Target: ribosomal RNA large subunit methyltransferase H, from Pseudomonadota.

Target sequence: MKVTICAIGRLRAGPELDLIKDYLQRFDRTGRNLGLGPAQIMELEDKKGGGPTAEAALLERAIPKGAKICAMDERGKVMTSPEFADMMGNWRDQGTSDLAFIIGGADGLSKQLRAQADTSLSFGKMVWPHMLARVMLCEQLYRAASIQSGSPYHRV

Starting minibinder, the first template: MSEIIVEKEITIEEYLNDEIPFDEEDPAALLAKALLLIFAHVALKGVTSFEYVESLYDPEKNIVTAYVAKFTREGDKVKVELRELGSAKRR

Folding the sequences together gives this model.
């Protein structure tokens, strides 16, 4: 099951981007024999600053056709790492070809795009800086693959 | 200077196996953990100390809280000390 992270805004070179790449590489290695991955990140920029409506058009074009869609939203479900791993595994087992995570810009996701999501994921009640939200998602992807493999990475 | 509100450390070897606990109720503790992992990754490249300023937004209270994280490497260990800088309503 291919994973695409569609995110508004480009990350500059730095430790956060390096860590994101490291987690995605670890996810790809761990998931290869589990039907999880590969994963890629698509950074989308609205140079005109048209807000959530303009950003929704960019995100919609980036989402693979027929993908399961997980919206990153503070109003979404708070999941434990095993619950997130189970969600990933269940979609893989149902024959899902593509899973897309969508991360909005500074003003969040449009209402219309949130309504298209199959589920929403929250990192708790706080709104995180979008760079840290990406780091946290990528760590959870690697952790989900580790849980599915029986790896000791996730300690219960 | 504000007091240290979170202090955590891991070994560089533990960095690959450490968890971000998304069900953590204390946002400052969760922030400190996420930033610790970023610094542990940078410490593998030879960086021995770093400071990082970050903020969290509470949409229910409409409050932004700013934090400074100080990272140090001592041998095979990396440590974060998190301090609150202040809070303000977002407009």
């Amino acid at each position: 099951m291919k994973v695409t992270i569609c995110a508004i805004g480009r990350l500059r070179a730095g430790p956060e981007l390096d860590l994101i790449k490291d987690y995605l590489q670890r996810f790809d290695r761990t998931g290869r024999n589990l039907g999880l991955g590969p994963a890629q990140i698509m950074e989308l920029e609205d140079k005109k600053g048209g807000g959530p409506t303009a950003e929704a058009a960019l995100l919609e074009r980036a989402i693979p056709k027929g993908a399961k869609i997980c919206a990153m939203d503070e109003r979404g479900k708070v999941m434990t790492s095993p619950e997130f791993a189970d969600m990933m595994g269940n979609w893989r087992d149902q024959g899902t070809s593509d899973l897309a995570f969508i991360i909005g810009g500074a003003d969040g996701l449009s209402k219309q795009l949130r309504a298209q999501a199959d589920t929403s994921l929250s990192f708790g009640k706080m709104v995180w800086p979008h760079m840290l939200a990406r780091v946290m998602l990528c760590e959870q992807l690697y952790r989900a693959a580790s849980i599915q493999s029986g790896s000791p990475y996730h300690r219960v | 200077m504000s007091e240290i509100i979170v202090e955590k450390e891991i070994t560089i070897e533990e960095y690959l196996n450490d968890e971000i606990p998304f069900d953590e109720e204390d946002p400052a503790a969760l922030l400190a953990k996420a930033l610790l992992l970023i610094f542990a990754h940078v410490a593998l490249k030879g960086v021995t100390s770093f400071e990082y300023v970050e903020s969290l937004y509470d949409p229910e209270k409409n409050i932004v809280t700013a934090y400074v994280a100080k990272f140090t490497r001592e041998g095979d260990k990396v440590k974060v000390e998190l301090r609150e800088l202040g809070s303000a309503k977002r407009r």

All structures and effects described here came from computational prediction, not measurement.

## Variant 1

Here leucine 16 to lysine, leucine 30 to phenylalanine and serine 55 to tryptophan sharply lowered predicted binding. In the binder's second helix, Leu30 had rested against target Trp128 and Met136; Phe30 kept Trp128 but traded Met136 for Phe123. Positions 16 and 55 stayed peripheral. The ring may have fitted poorly, but its effect was not isolated.

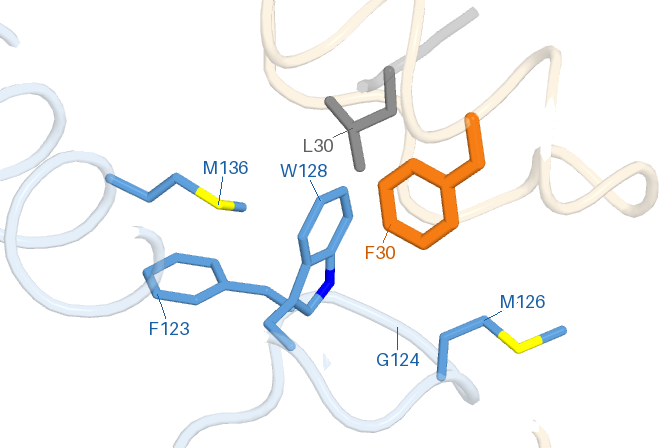
Leucine 30 (gray) to phenylalanine (orange), with target Phe123, Met126, Trp128 and Met136 (blue). Only one of the repeated predictions is pictured each time, with dashes for its possible hydrogen bonds; the text counts only contacts that most of the models share.

## Variant 2

What aspartate 18 to serine and leucine 35 to tyrosine did to modelled binding was weaken it. Binder position 18 lost its backbone hydrogen bond to target Arg143, while Tyr35 still met target Leu132. Either the lost bond or the larger, more polar tyrosine could have been responsible.

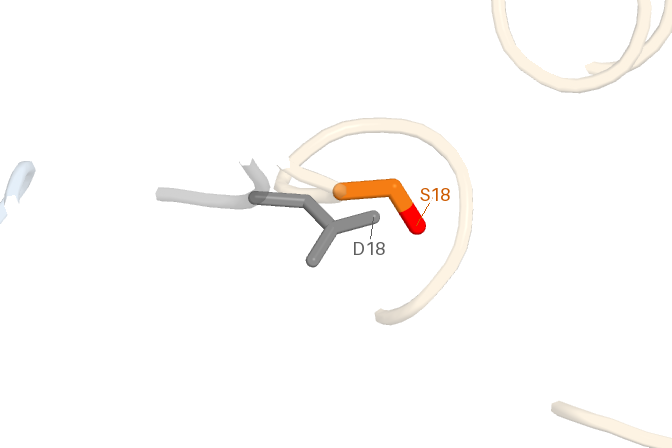
Aspartate 18 to serine, with no target residue near enough to draw.

## Variant 3

The predicted consequence of tyrosine 15 to phenylalanine and glutamate 19 to threonine was roughly preserved binding. Position 15 lost contact with target Leu19, while binder Thr19 added a hydrogen bond to target Arg143. The two changes may have cancelled out, and neither was kept.

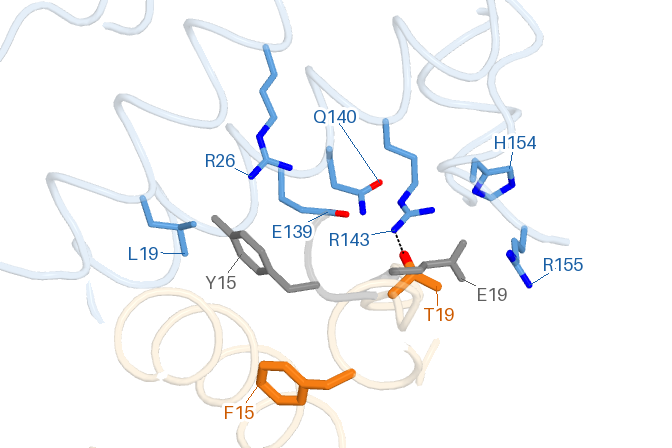
Tyrosine 15 to phenylalanine and glutamate 19 to threonine, with target Leu19, Arg26 and Arg143.

## Variant 4

After leucine 56 to isoleucine, the computed affinity was far lower. Leu56, on the binder's second strand, had lain against target Met126 and Trp128, and the variant could not be placed reliably. Isoleucine is similarly hydrophobic but branches nearer the backbone, which suggests that shape mattered here.

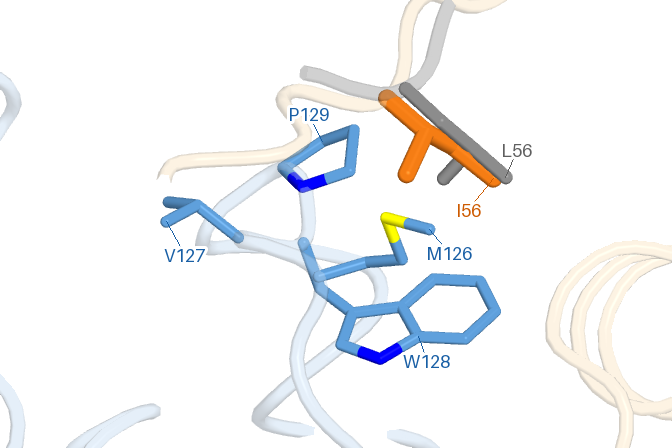
Leucine 56 to isoleucine, with target Met126, Val127, Trp128 and Pro129.

## Variant 5

Under leucine 30 to phenylalanine and tyrosine 57 to leucine, predicted affinity moved steeply downward. Binder Leu30 had touched target Trp128 and Met136, and binder Tyr57 had paired backbone to backbone with target Val127. The new arrangement was uncertain. Phe30 had now appeared in two large losses, though never alone.

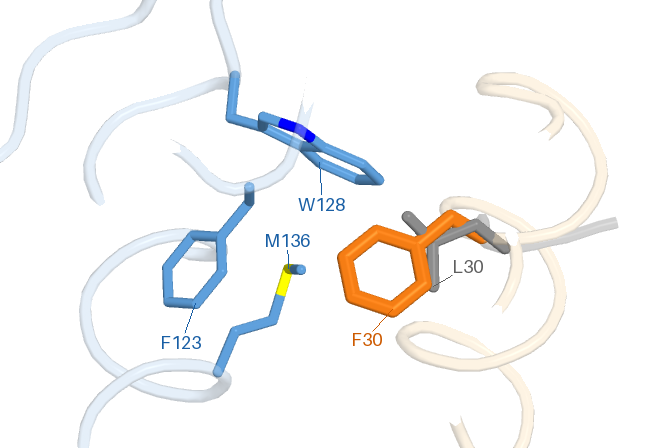
Leucine 30 to phenylalanine, with target Phe123, Trp128 and Met136.

## Variant 6

Here aspartate 18 to glycine, glutamate 19 to arginine and alanine 29 to serine raised predicted binding, and the variant became the template. In the binder's loop, Gly18 kept the backbone bond to target Arg143, while Arg19 left that residue and only grazed target Arg155. Position 29 still made no stable contact. Binder Leu30 lost target Met136 and binder Ile38 lost target Leu19, so the contacts did not explain the gain.

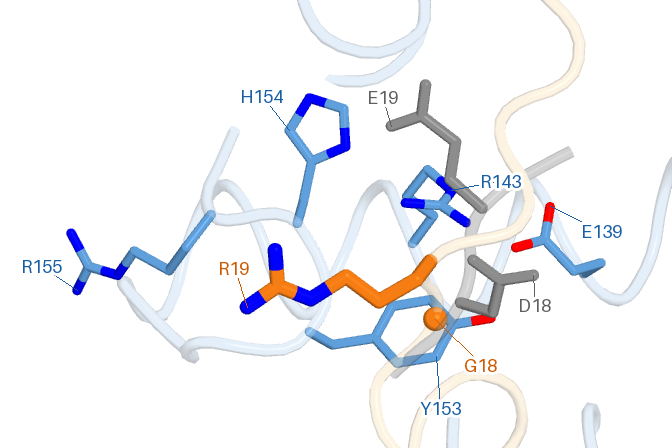
Aspartate 18 to glycine and glutamate 19 to arginine, with target Glu139, Arg143 and Arg155.

## Variant 7

Tyrosine 57 to methionine left modelled binding about as it was. Met57 retained both the packing and the backbone hydrogen bond with target Val127, so this strand pairing apparently needed no aromatic ring. The template kept its tyrosine.

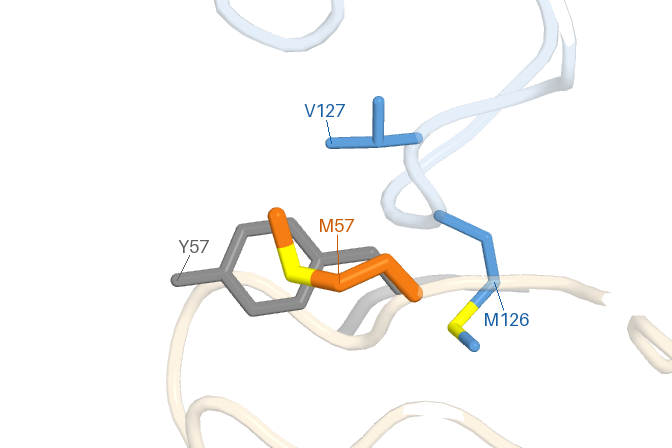
Tyrosine 57 to methionine, with target Met126 and Val127.

## Variant 8

The computed consequence of isoleucine 38 to asparagine was greatly weakened binding. Ile38, in the second helix, had sat against target Pro15 and Glu16, and no dependable complex emerged without it. A polar amide probably made a poor substitute for that hydrocarbon surface, since burying it is costly without hydrogen-bond partners.

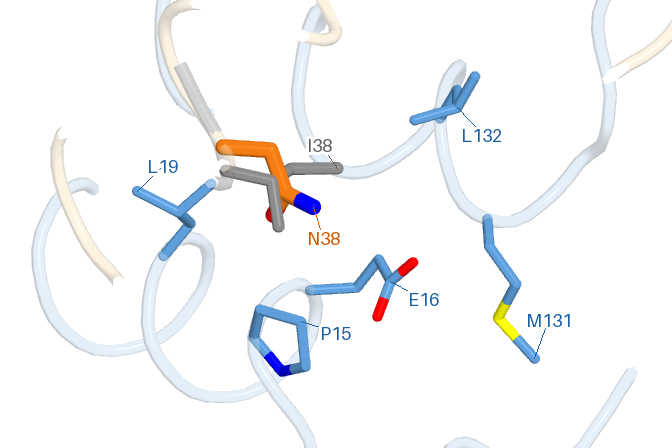
Isoleucine 38 to asparagine, with target Pro15, Glu16, Leu19 and Leu132.

## Variant 9

After alanine 34 to leucine, leucine 37 to proline and leucine 56 to arginine, expected affinity was much lower. On the target, position 34 had contacted Met136, position 37 Glu139, and position 56 Met126 and Trp128. The variant's placement was unresolved. Proline may have disrupted the helix, arginine brought charge to a nonpolar patch, or leucine crowded its neighbours.

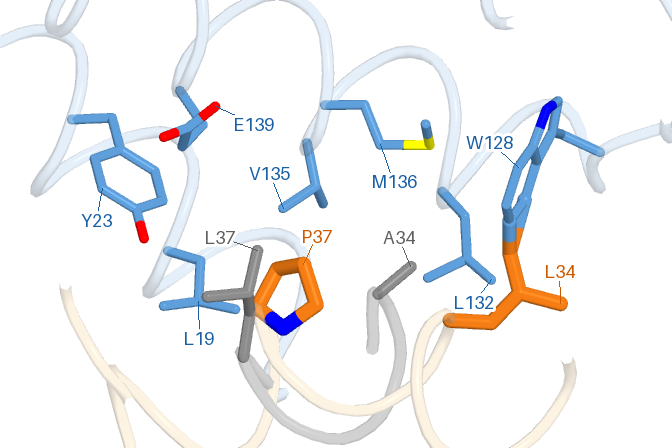
Alanine 34 to leucine and leucine 37 to proline, with target Trp128, Met136 and Glu139.

## Variant 10

Under leucine 37 to valine and histidine 41 to phenylalanine, modelled affinity moved downward. Position 37 shifted from target Glu139 to Tyr23, and binder Leu30 regained target Met136. Phe41 kept histidine's target neighbours, Asp18, Leu19 and Asp22. A nonpolar ring may have suited those acids less well, or valine may have destabilized the helix.

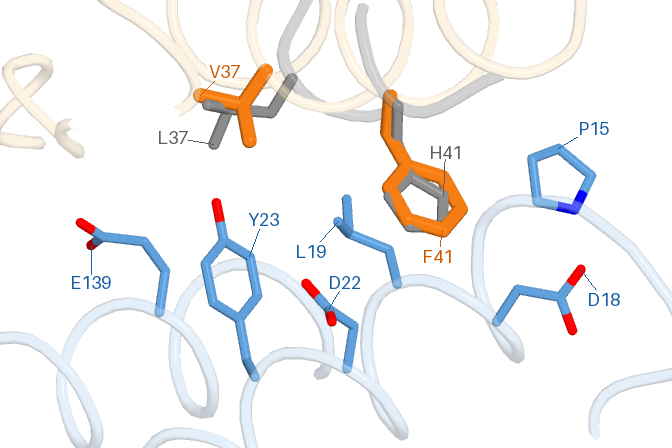
Leucine 37 to valine and histidine 41 to phenylalanine, with target Asp18, Asp22, Tyr23 and Glu139.

## Variant 11

Here proline 27 to methionine and leucine 37 to glutamate lowered predicted binding severely. Binder Pro27 had leaned on target Met126, and binder Leu37 on target Glu139. Repulsion between the two glutamates was plausible, but there was no trustworthy structure in which to check it.

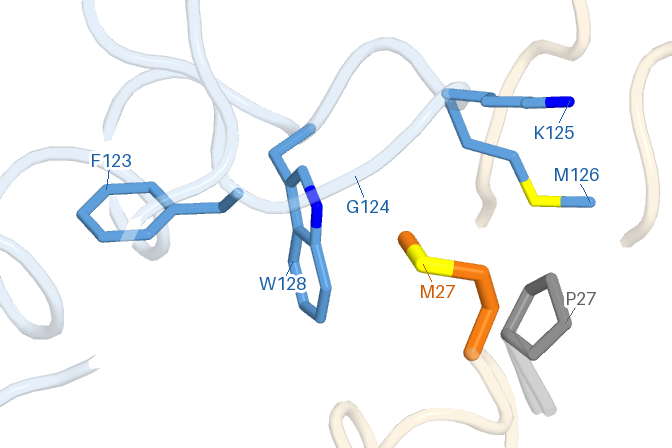
Proline 27 to methionine, with target Phe123, Lys125, Met126 and Trp128.

## Variant 12

What glycine 18 to tyrosine, proline 27 to serine and isoleucine 38 to valine did to computed binding was weaken it. Tyr18 kept the backbone bond to target Arg143, Ser27 scarcely reached target Met126, and Val38 held target Pro15 while exchanging Glu16 for Leu19. Reduced packing from the helix may have outweighed new contacts by binder Arg19 and Phe22.

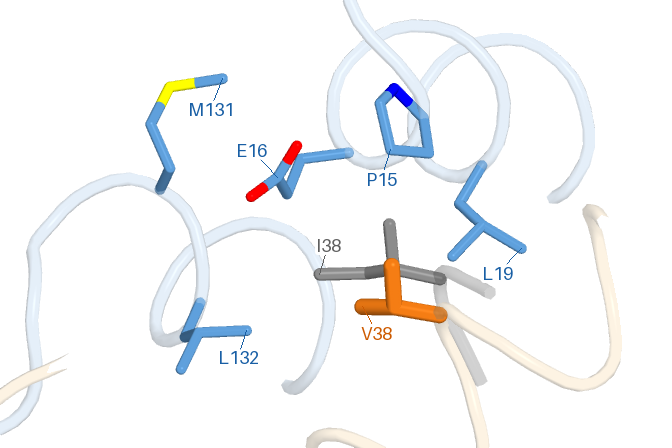
Isoleucine 38 to valine, with target Pro15, Glu16 and Leu19.

## Variant 13

The predicted consequence of proline 21 to glutamate was strengthened binding, and the mutation joined the template. This loop position made no consistent target contact before or after, leaving the gain unexplained. A freer backbone or attraction to the target's arginines might have contributed.

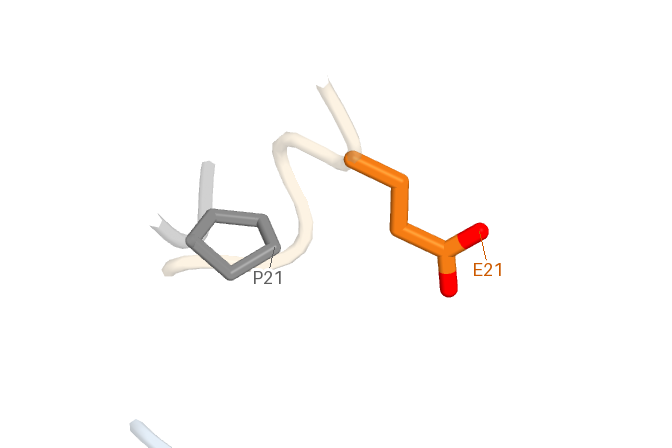
Proline 21 to glutamate, with the old binder laid onto the new pose and no target residue near enough to draw.

## Variant 14

After valine 42 to glutamine and tyrosine 57 to phenylalanine, computed affinity was higher, and both were carried forward. Gln42, in the second helix, stayed against target Pro15 and added a hydrogen bond to target Asp18. Phe57 preserved the pairing with target Val127, while binder Ile38 lost target Glu16. The new bond was a plausible cause, though untested alone.

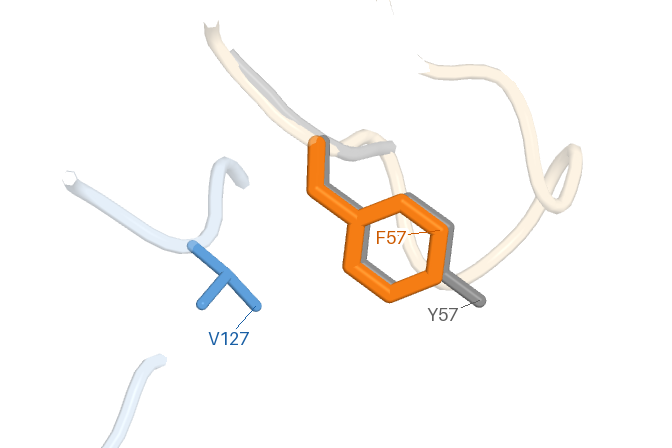
Tyrosine 57 to phenylalanine, with target Val127.

## Variant 15

Under tyrosine 15 to phenylalanine and leucine 16 to lysine, expected affinity fell. In the first helix, Phe15 replaced several glancing contacts with packing against target Leu19. Position 16 went from brushing target Tyr153 to brushing Arg26, possibly an unfavorable meeting of positive charges. Binder Ala34 also lost target Met136.

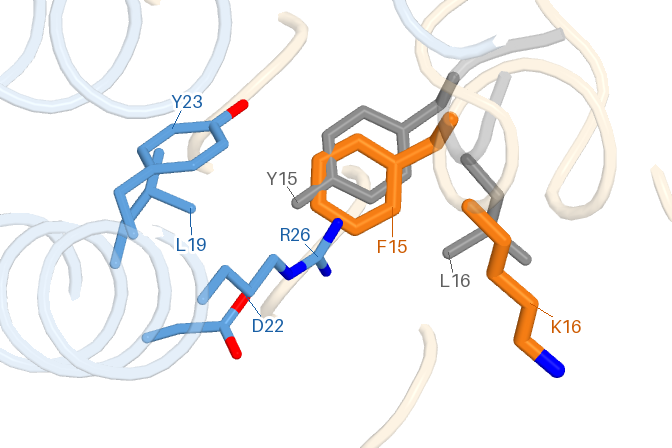
Tyrosine 15 to phenylalanine and leucine 16 to lysine, with target Leu19, Asp22, Tyr23 and Arg26.

## Variant 16

Here isoleucine 12 to leucine and alanine 34 to valine raised predicted binding, and both were kept. Ala34 had reached only target Met136, whereas Val34 also met Trp128 and Leu132, and binder Phe22 gained target Gln140. Position 12 stayed off the interface, making better filling of the hydrophobic patch the likelier, though unproven, explanation.

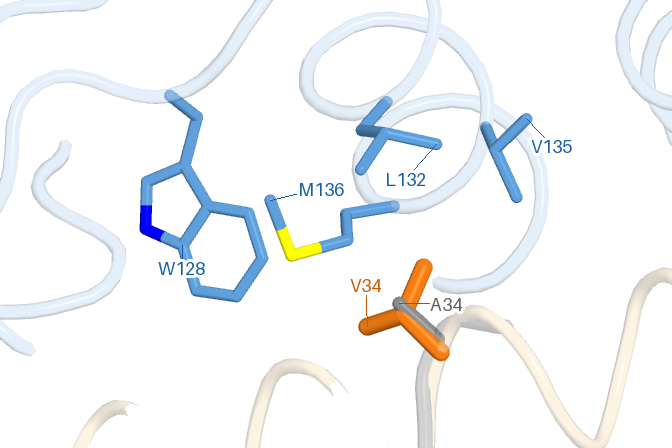
Alanine 34 to valine, with target Trp128, Leu132, Val135 and Met136.

## What the predictions favored

Variant 16 was the best overall, with predicted binding far above that of the starting design.

Final sequence: MSEIIVEKEITLEEYLNGRIEFDEEDPASLLAKVLLLIFAHQALKGVTSFEYVESLFDPEKNIVTAYVAKFTREGDKVKVELRELGSAKRR

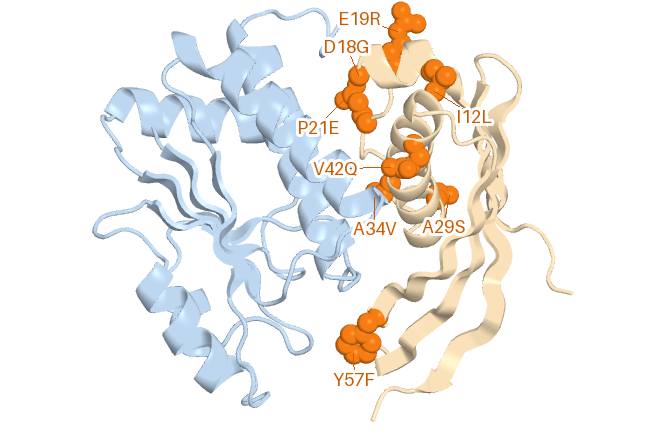
The final complex, with the target pale blue, the binder pale orange and side chains changed from the start as orange spheres.

The predictions favored closely fitting nonpolar side chains against target Met126, Trp128, Leu132 and Met136, supplied by binder Pro27, Leu30, Leu31, Val34, Leu35 and especially Leu56. Near target Pro15 they favored hydrophobic binder Ile38, bordered by polar His41, Gln42, Lys45 and Tyr52 facing target Glu16, Asp18 and Asp22. Backbone bonds allowed more freedom: binder position 57 paired with target Val127 as tyrosine, methionine or phenylalanine, and glycine sufficed at 18 to reach target Arg143. Glutamate was preferred to proline at binder position 21, and lay against Arg143 in the final complex.

The clearest things to avoid in the binder were isoleucine at 56 and asparagine at 38. Phenylalanine at 30, lysine at 16 and replacements of Pro27 or Leu37 also repeatedly accompanied weaker predicted binding, though always alongside other mutations.